# Side-chain replacements in a nanobody against an Acinetobacter phage head-tail joining family protein

The surface that this nanobody covers on its target, a phage head-tail joining family protein from Acinetobacter, is formed by several strands, a short helical segment and the loop that follows it. All structures are modelled, and each gain, loss or retention of binding is computed rather than measured.

Target sequence: MQSGNLNQYIEVQQKMVEQKPDKTGDREEVWVNIFPIYGHITDSSIRDLIAAGKEQSAVACRILIRQSDVLPGTDWTKCRLVCDGLYYRIIRPLRDNKTGNEFLTLACEQGVYKWQDSN

Starting nanobody sequence: QVQLVETGGGLVQPGGSLRLSCTASGFTFRKFNMNWVRQAPGKGLEWLSLIIGNGGFTSYADSVKGRFTISRDNAKNTLYLQMNSLQPDDTAVYFCARGDEKGHSFGPESLAHWGQGTQVTVSS

Residues are numbered sequentially along each chain, not by an antibody scheme. In the starting design, binder Ile52 and Phe57 of CDR2 rest against target Met16 and Ile34, while binder Trp47, Leu50, Ser59 and Phe106 gather around target Leu71. Asn33 of CDR1 hydrogen-bonds to the backbone of target Ile34. In CDR3, the Lys102 backbone hydrogen-bonds to target Tyr9, and His104 lies against target Tyr9 and Pro36.

Each variant is made from, and compared with, the current lead, which is initially the starting design. All replacements are in the binder.

## Serine 59 to tryptophan

Predicted affinity falls sharply on changing serine 59 to tryptophan. This CDR2 serine touches target Leu71 and hydrogen-bonds to the backbone of Pro72, whereas the variant has no reliable docked arrangement. Loss of a small hydrogen-bonding group beside the target loop may contribute. The starting design remains the lead.

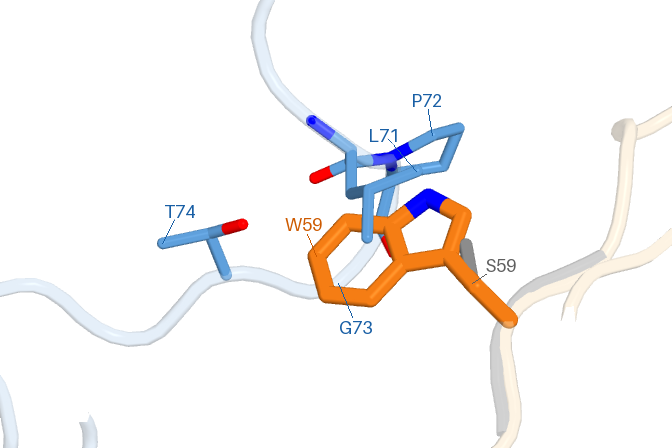
Serine 59 (gray) to tryptophan (orange), overlaid on the earlier pose, with target Leu71, Pro72, Gly73 and Thr74 in blue. The close-ups each come from a single predicted structure, whose polar contacts are dashed; the description keeps to bonds found in a majority of the models.

## Glycine 103 to lysine and phenylalanine 106 to tryptophan

Together, glycine 103 to lysine and phenylalanine 106 to tryptophan are predicted to strengthen binding. Within CDR3, Gly103 only grazes target Phe35 and Pro36, and Lys103 finds no lasting partner. Trp106 keeps the phenylalanine's contacts with target Asp69, Val70, Leu71 and Pro72, adds Phe35, and hydrogen-bonds to the Asp69 backbone. Binder Phe57 also gains contact with target Leu71.

The larger indole ring and its NH donor offer a plausible explanation, although the two replacements are not separated here. Both are carried forward.

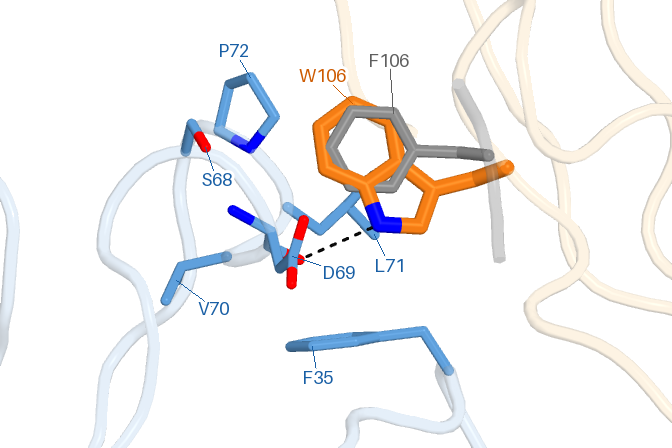
Phenylalanine 106 to tryptophan, with target Phe35 and Ser68 through Pro72.

## Lysine 103 to methionine

Changing lysine 103 to methionine is predicted to be strongly deleterious. The lysine has no persistent target contact, yet the methionine variant cannot be placed with confidence. The contacts do not explain this result, and Lys103 stays.

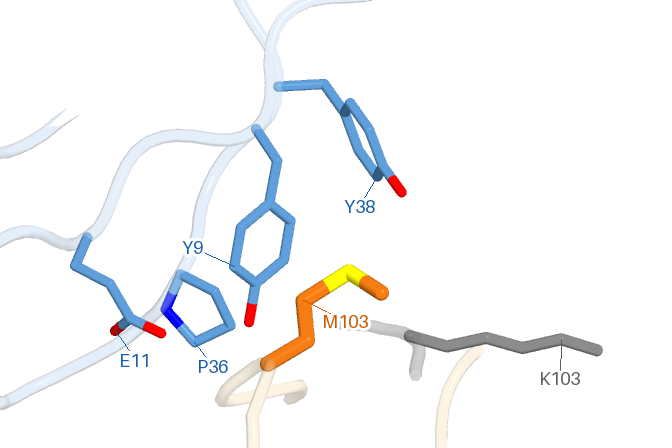
Lysine 103 to methionine, overlaid on the earlier pose, with target Tyr9, Glu11, Pro36 and Tyr38.

## Histidine 104 to proline

With histidine 104 changed to proline, predicted binding is essentially unchanged. In the current lead, this CDR3 histidine merely brushes target Pro36, while proline settles against target Tyr38. The imidazole therefore appears dispensable, but the new contact brings no clear advantage and proline is not adopted.

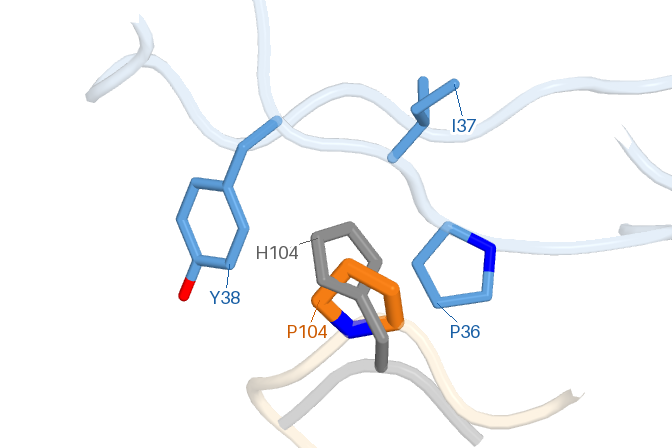
Histidine 104 to proline, with target Pro36, Ile37 and Tyr38.

## Isoleucine 52 to leucine and serine 105 to tyrosine

Pairing isoleucine 52 to leucine with serine 105 to tyrosine reduces predicted binding. Ile52 spans target Met16 and Ile34, but the differently branched leucine retains only Ile34. In CDR3, Tyr105 lies against target Pro36, which serine hardly reaches, and binder Lys103 picks up target Tyr9. The lost methionine contact may outweigh these additions, though either replacement could be responsible. Neither is kept.

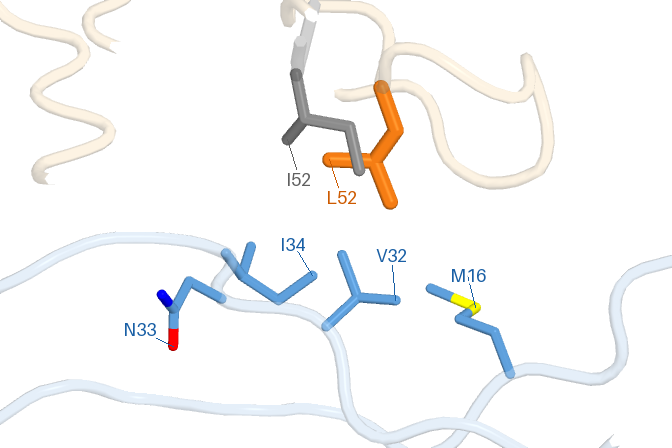
Isoleucine 52 to leucine, with target Met16, Val32, Asn33 and Ile34.

## Asparagine 33 to tyrosine and tryptophan 106 to phenylalanine

Predicted affinity falls steeply when asparagine 33 to tyrosine accompanies tryptophan 106 to phenylalanine. The lead's residues hydrogen-bond to the target backbone at Ile34 and Asp69, respectively, and the variant yields no dependable pose. Phenylalanine lacks the indole donor, but it docks in the starting design, so that reversion may be only part of the cause. The current lead stands.

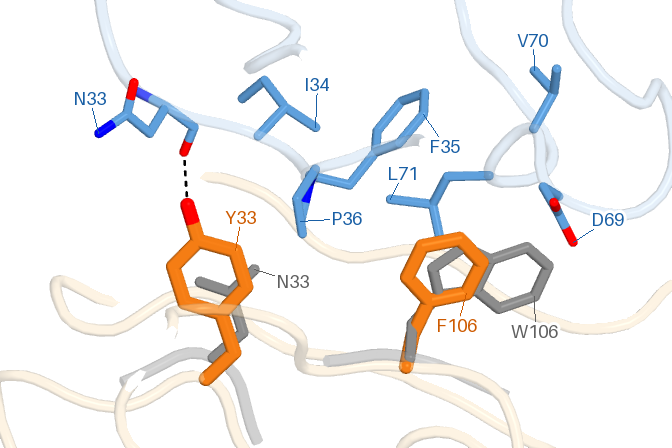
Asparagine 33 to tyrosine and tryptophan 106 to phenylalanine, with target Asn33 through Pro36 and Asp69 through Leu71.

## Phenylalanine 57 to tyrosine and serine 105 to arginine

The combination of phenylalanine 57 to tyrosine and serine 105 to arginine is predicted to weaken binding greatly. In the lead, Phe57 meets target Gln14, Met16, Ile34 and Leu71, while Ser105 skims target Pro36. The variant's placement is too uncertain to assign contacts. A hydroxyl or a charge could be unwelcome beside these mostly nonpolar residues, but the effects cannot be separated. Both replacements are dropped.

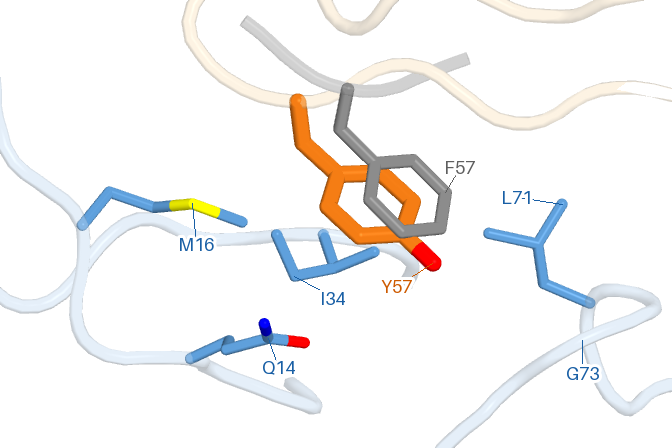
Phenylalanine 57 to tyrosine, with target Gln14, Met16, Ile34 and Leu71.

## Tryptophan 106 to tyrosine

Changing tryptophan 106 to tyrosine lowers predicted affinity. Tyrosine still touches target Leu71 and Pro72 but gives up Phe35, Asp69 and Val70, and its hydrogen bond goes to the backbone of Ser68 instead of Asp69. An aromatic ring with a donor thus seems insufficient to match the breadth and geometry of the indole. Trp106 is retained.

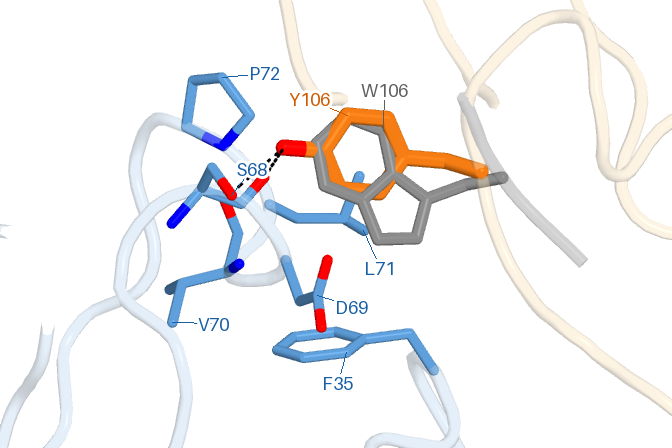
Tryptophan 106 to tyrosine, with target Phe35 and Ser68 through Pro72.

## Isoleucine 52 to alanine

The replacement of isoleucine 52 to alanine is predicted to be deleterious. Contact with target Met16 and Ile34 gives way to a faint touch on Val32. Binder Asn54 and Lys103 gain contacts with target Glu18 and Tyr9, respectively, but these apparently cannot compensate for a methyl group too short to cover the hydrophobic pair. The lead keeps Ile52.

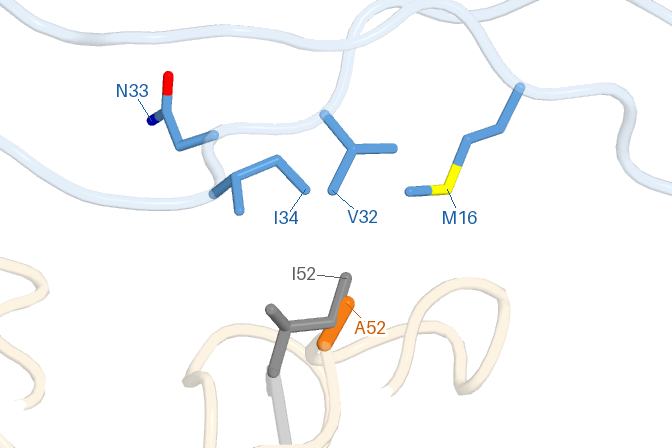
Isoleucine 52 to alanine, with target Met16, Val32, Asn33 and Ile34.

## Histidine 104 to tryptophan

Predicted binding is reduced on changing histidine 104 to tryptophan. The new ring makes fuller contact with target Pro36 than histidine does, but binder Trp106 loses target Phe35. Added bulk here may disturb the seating of a more valuable neighbour in CDR3. His104 remains.

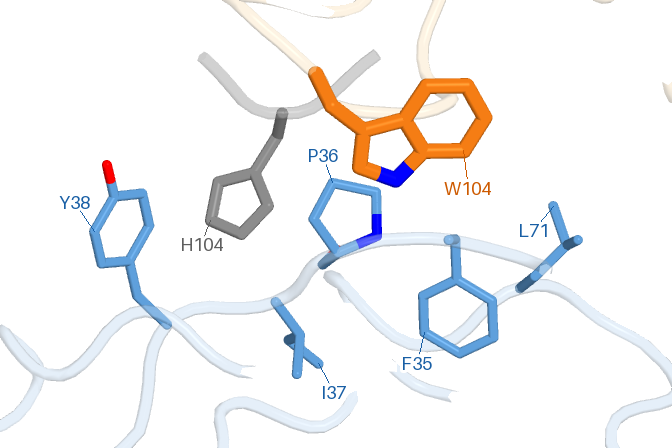
Histidine 104 to tryptophan, with target Phe35 through Tyr38 and Leu71.

## Histidine 104 to proline and serine 110 to asparagine

Combining histidine 104 to proline with serine 110 to asparagine is predicted to be neutral. Proline again exchanges a marginal touch on target Pro36 for contact with Tyr38, and neither residue at CDR3 position 110 engages the target consistently. Binder Trp106 loses target Phe35 here too, so that loss alone probably does not explain the preceding variant. The lead is unaltered.

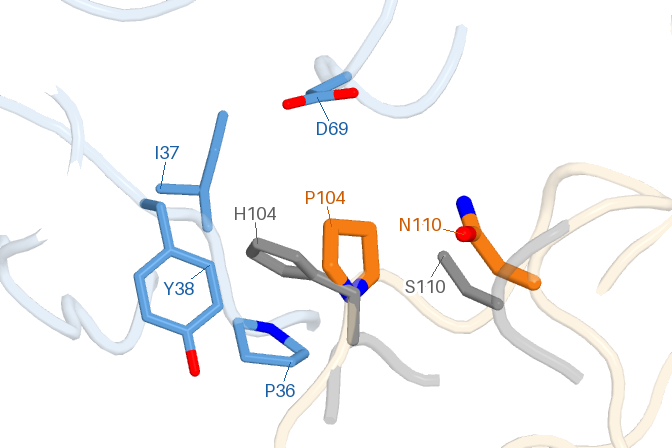
Histidine 104 to proline and serine 110 to asparagine, with target Pro36, Ile37, Tyr38 and Asp69.

## Phenylalanine 57 to leucine

Predicted affinity rises on changing phenylalanine 57 to leucine. Leucine preserves the contacts with target Met16 and Ile34 while giving up Gln14 and Leu71. A smaller aliphatic side chain may fit the hydrophobic pair more comfortably than a flat ring, although the contacts alone do not account for the gain. This variant becomes the current lead.

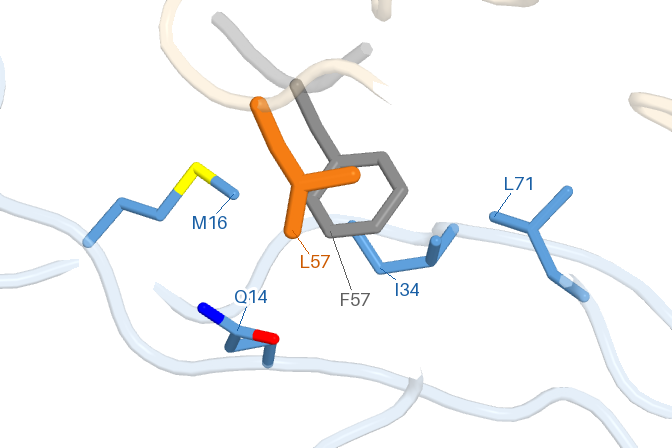
Phenylalanine 57 to leucine, with target Gln14, Met16, Ile34 and Leu71.

## Serine 59 to glycine and serine 105 to lysine

Together, serine 59 to glycine and serine 105 to lysine greatly reduce predicted binding. No trustworthy pose emerges. Glycine removes the side chain from a residue that touches target Leu71 and bonds to the Pro72 backbone, while lysine introduces a long, charged group where serine just reaches target Pro36. Either could contribute, and neither is carried forward.

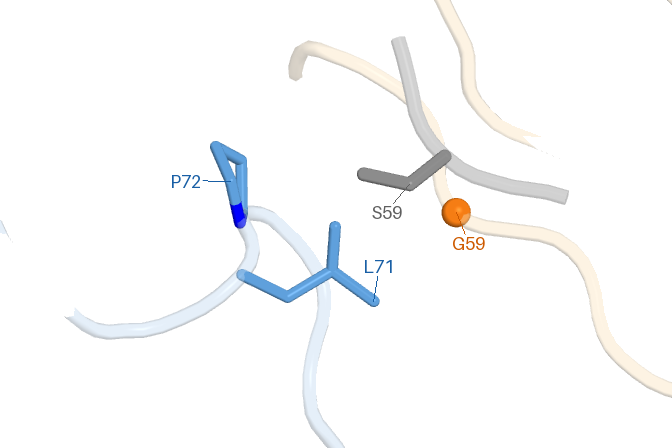
Serine 59 to glycine, with target Leu71 and Pro72.

## Asparagine 33 to tryptophan and serine 59 to tryptophan

Changing both asparagine 33 to tryptophan and serine 59 to tryptophan is predicted to weaken binding. Trp33 lies against target Val32 and Ile34, and Trp59 against target Ile34 and Leu71, but the hydrogen bonds to the Ile34 and Pro72 backbones disappear. Binder Ile52 and Leu57 also lose target Ile34, and binder Asn54 loses a hydrogen bond to target Glu18. The large rings seem to gain their contacts at the expense of better ones. The current lead is retained.

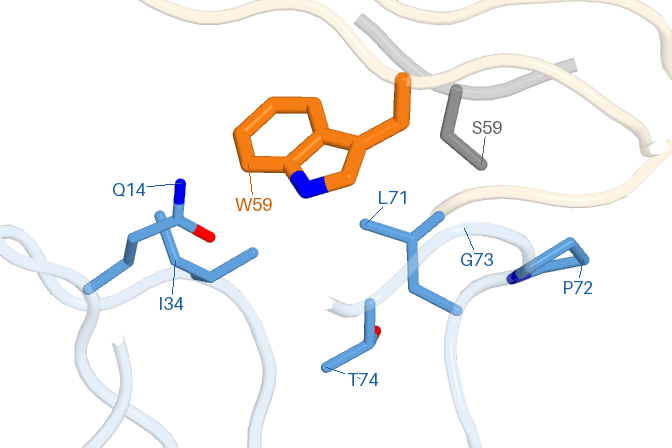
Serine 59 to tryptophan, with target Gln14, Ile34 and Leu71 through Thr74.

## Tryptophan 106 to lysine

Changing tryptophan 106 to lysine is predicted to be severely deleterious. The indole covers target Phe35 and Asp69 through Pro72, whereas the lysine variant cannot be docked reliably. A flexible, charged chain is probably a poor substitute on this largely nonpolar surface, even with an aspartate nearby. Trp106 stays.

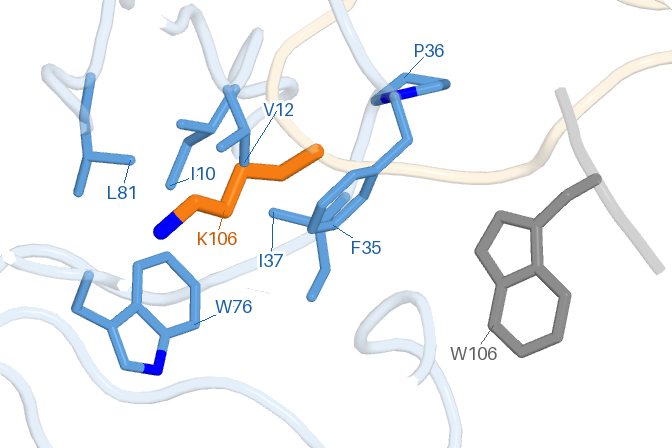
Tryptophan 106 to lysine, overlaid on the earlier pose, with target residues including Phe35, Pro36, Ile37 and Trp76.

## Asparagine 33 to arginine and isoleucine 52 to tryptophan

Predicted binding is about the same when asparagine 33 to arginine is paired with isoleucine 52 to tryptophan. Arginine preserves the hydrogen bond to the target Ile34 backbone, and Trp52 keeps target Met16 and Ile34 while adding Val32. Binder His104 gains contact with target Glu11 and Asn33, including a hydrogen bond to Glu11, but binder Leu57 loses target Ile34. The larger residues may be tolerated because they preserve the original interactions. The pair is not adopted.

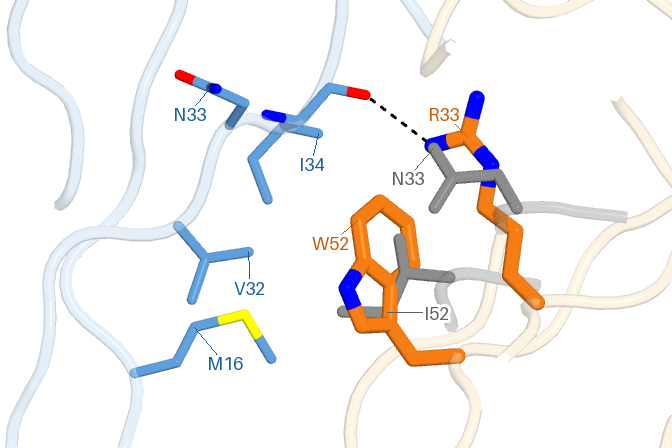
Asparagine 33 to arginine and isoleucine 52 to tryptophan, with target Met16, Val32, Asn33 and Ile34.

## Glycine 56 to leucine

Changing glycine 56 to leucine is predicted to be beneficial. This CDR2 glycine scarcely reaches target Met16, whereas leucine rests against it. The added side chain probably extends the nonpolar cover that binder Ile52 and Leu57 already give the methionine. Leu56 is carried forward.

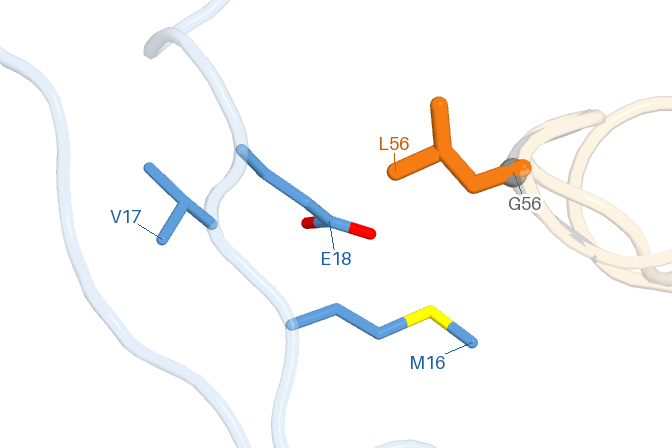
Glycine 56 to leucine, with target Met16, Val17 and Glu18.

## The final design and the target's preferences

The best design of the series carries glycine 56 to leucine, phenylalanine 57 to leucine, glycine 103 to lysine and phenylalanine 106 to tryptophan. Its predicted binding is greatly improved over the start, with moderate confidence in the modelled interface.

Final nanobody sequence: QVQLVETGGGLVQPGGSLRLSCTASGFTFRKFNMNWVRQAPGKGLEWLSLIIGNGLLTSYADSVKGRFTISRDNAKNTLYLQMNSLQPDDTAVYFCARGDEKKHSWGPESLAHWGQGTQVTVSS

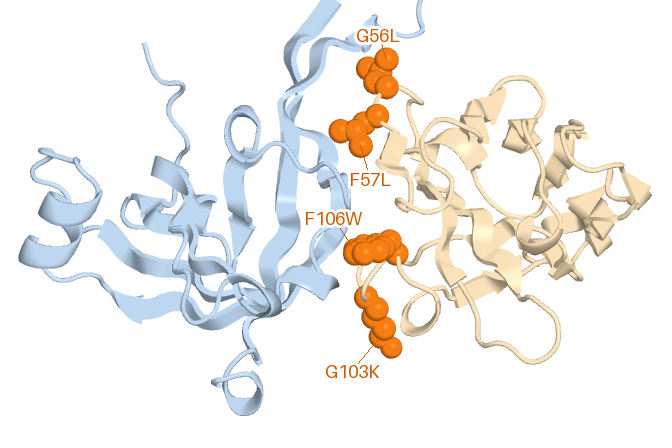
The final complex, with the target in pale blue, the binder in pale orange and side chains that differ from the start as orange spheres.

The predictions favor a binder that covers two hydrophobic areas. At target Met16 and Ile34, they favor leucines at binder positions 56 and 57, with a nonpolar residue at 52 that reaches both target side chains. At target Phe35 and Asp69 through Pro72, they favor tryptophan at 106, alongside framework Trp47 and CDR2 Leu50. Hydrogen bonds to the target backbone accompany this packing and come from binder Ser59, Trp106 and a polar residue such as asparagine at 33.

Lysine is preferred to methionine at binder position 103 for reasons the contacts leave open, and position 104 accepts histidine or proline. The predictions disfavor alanine at 52, tryptophan at 59 or 104, and tyrosine or lysine at 106. Aromatic residues at 33, glycine at 59 and large residues at 105 also warrant caution, although they appear only in paired replacements.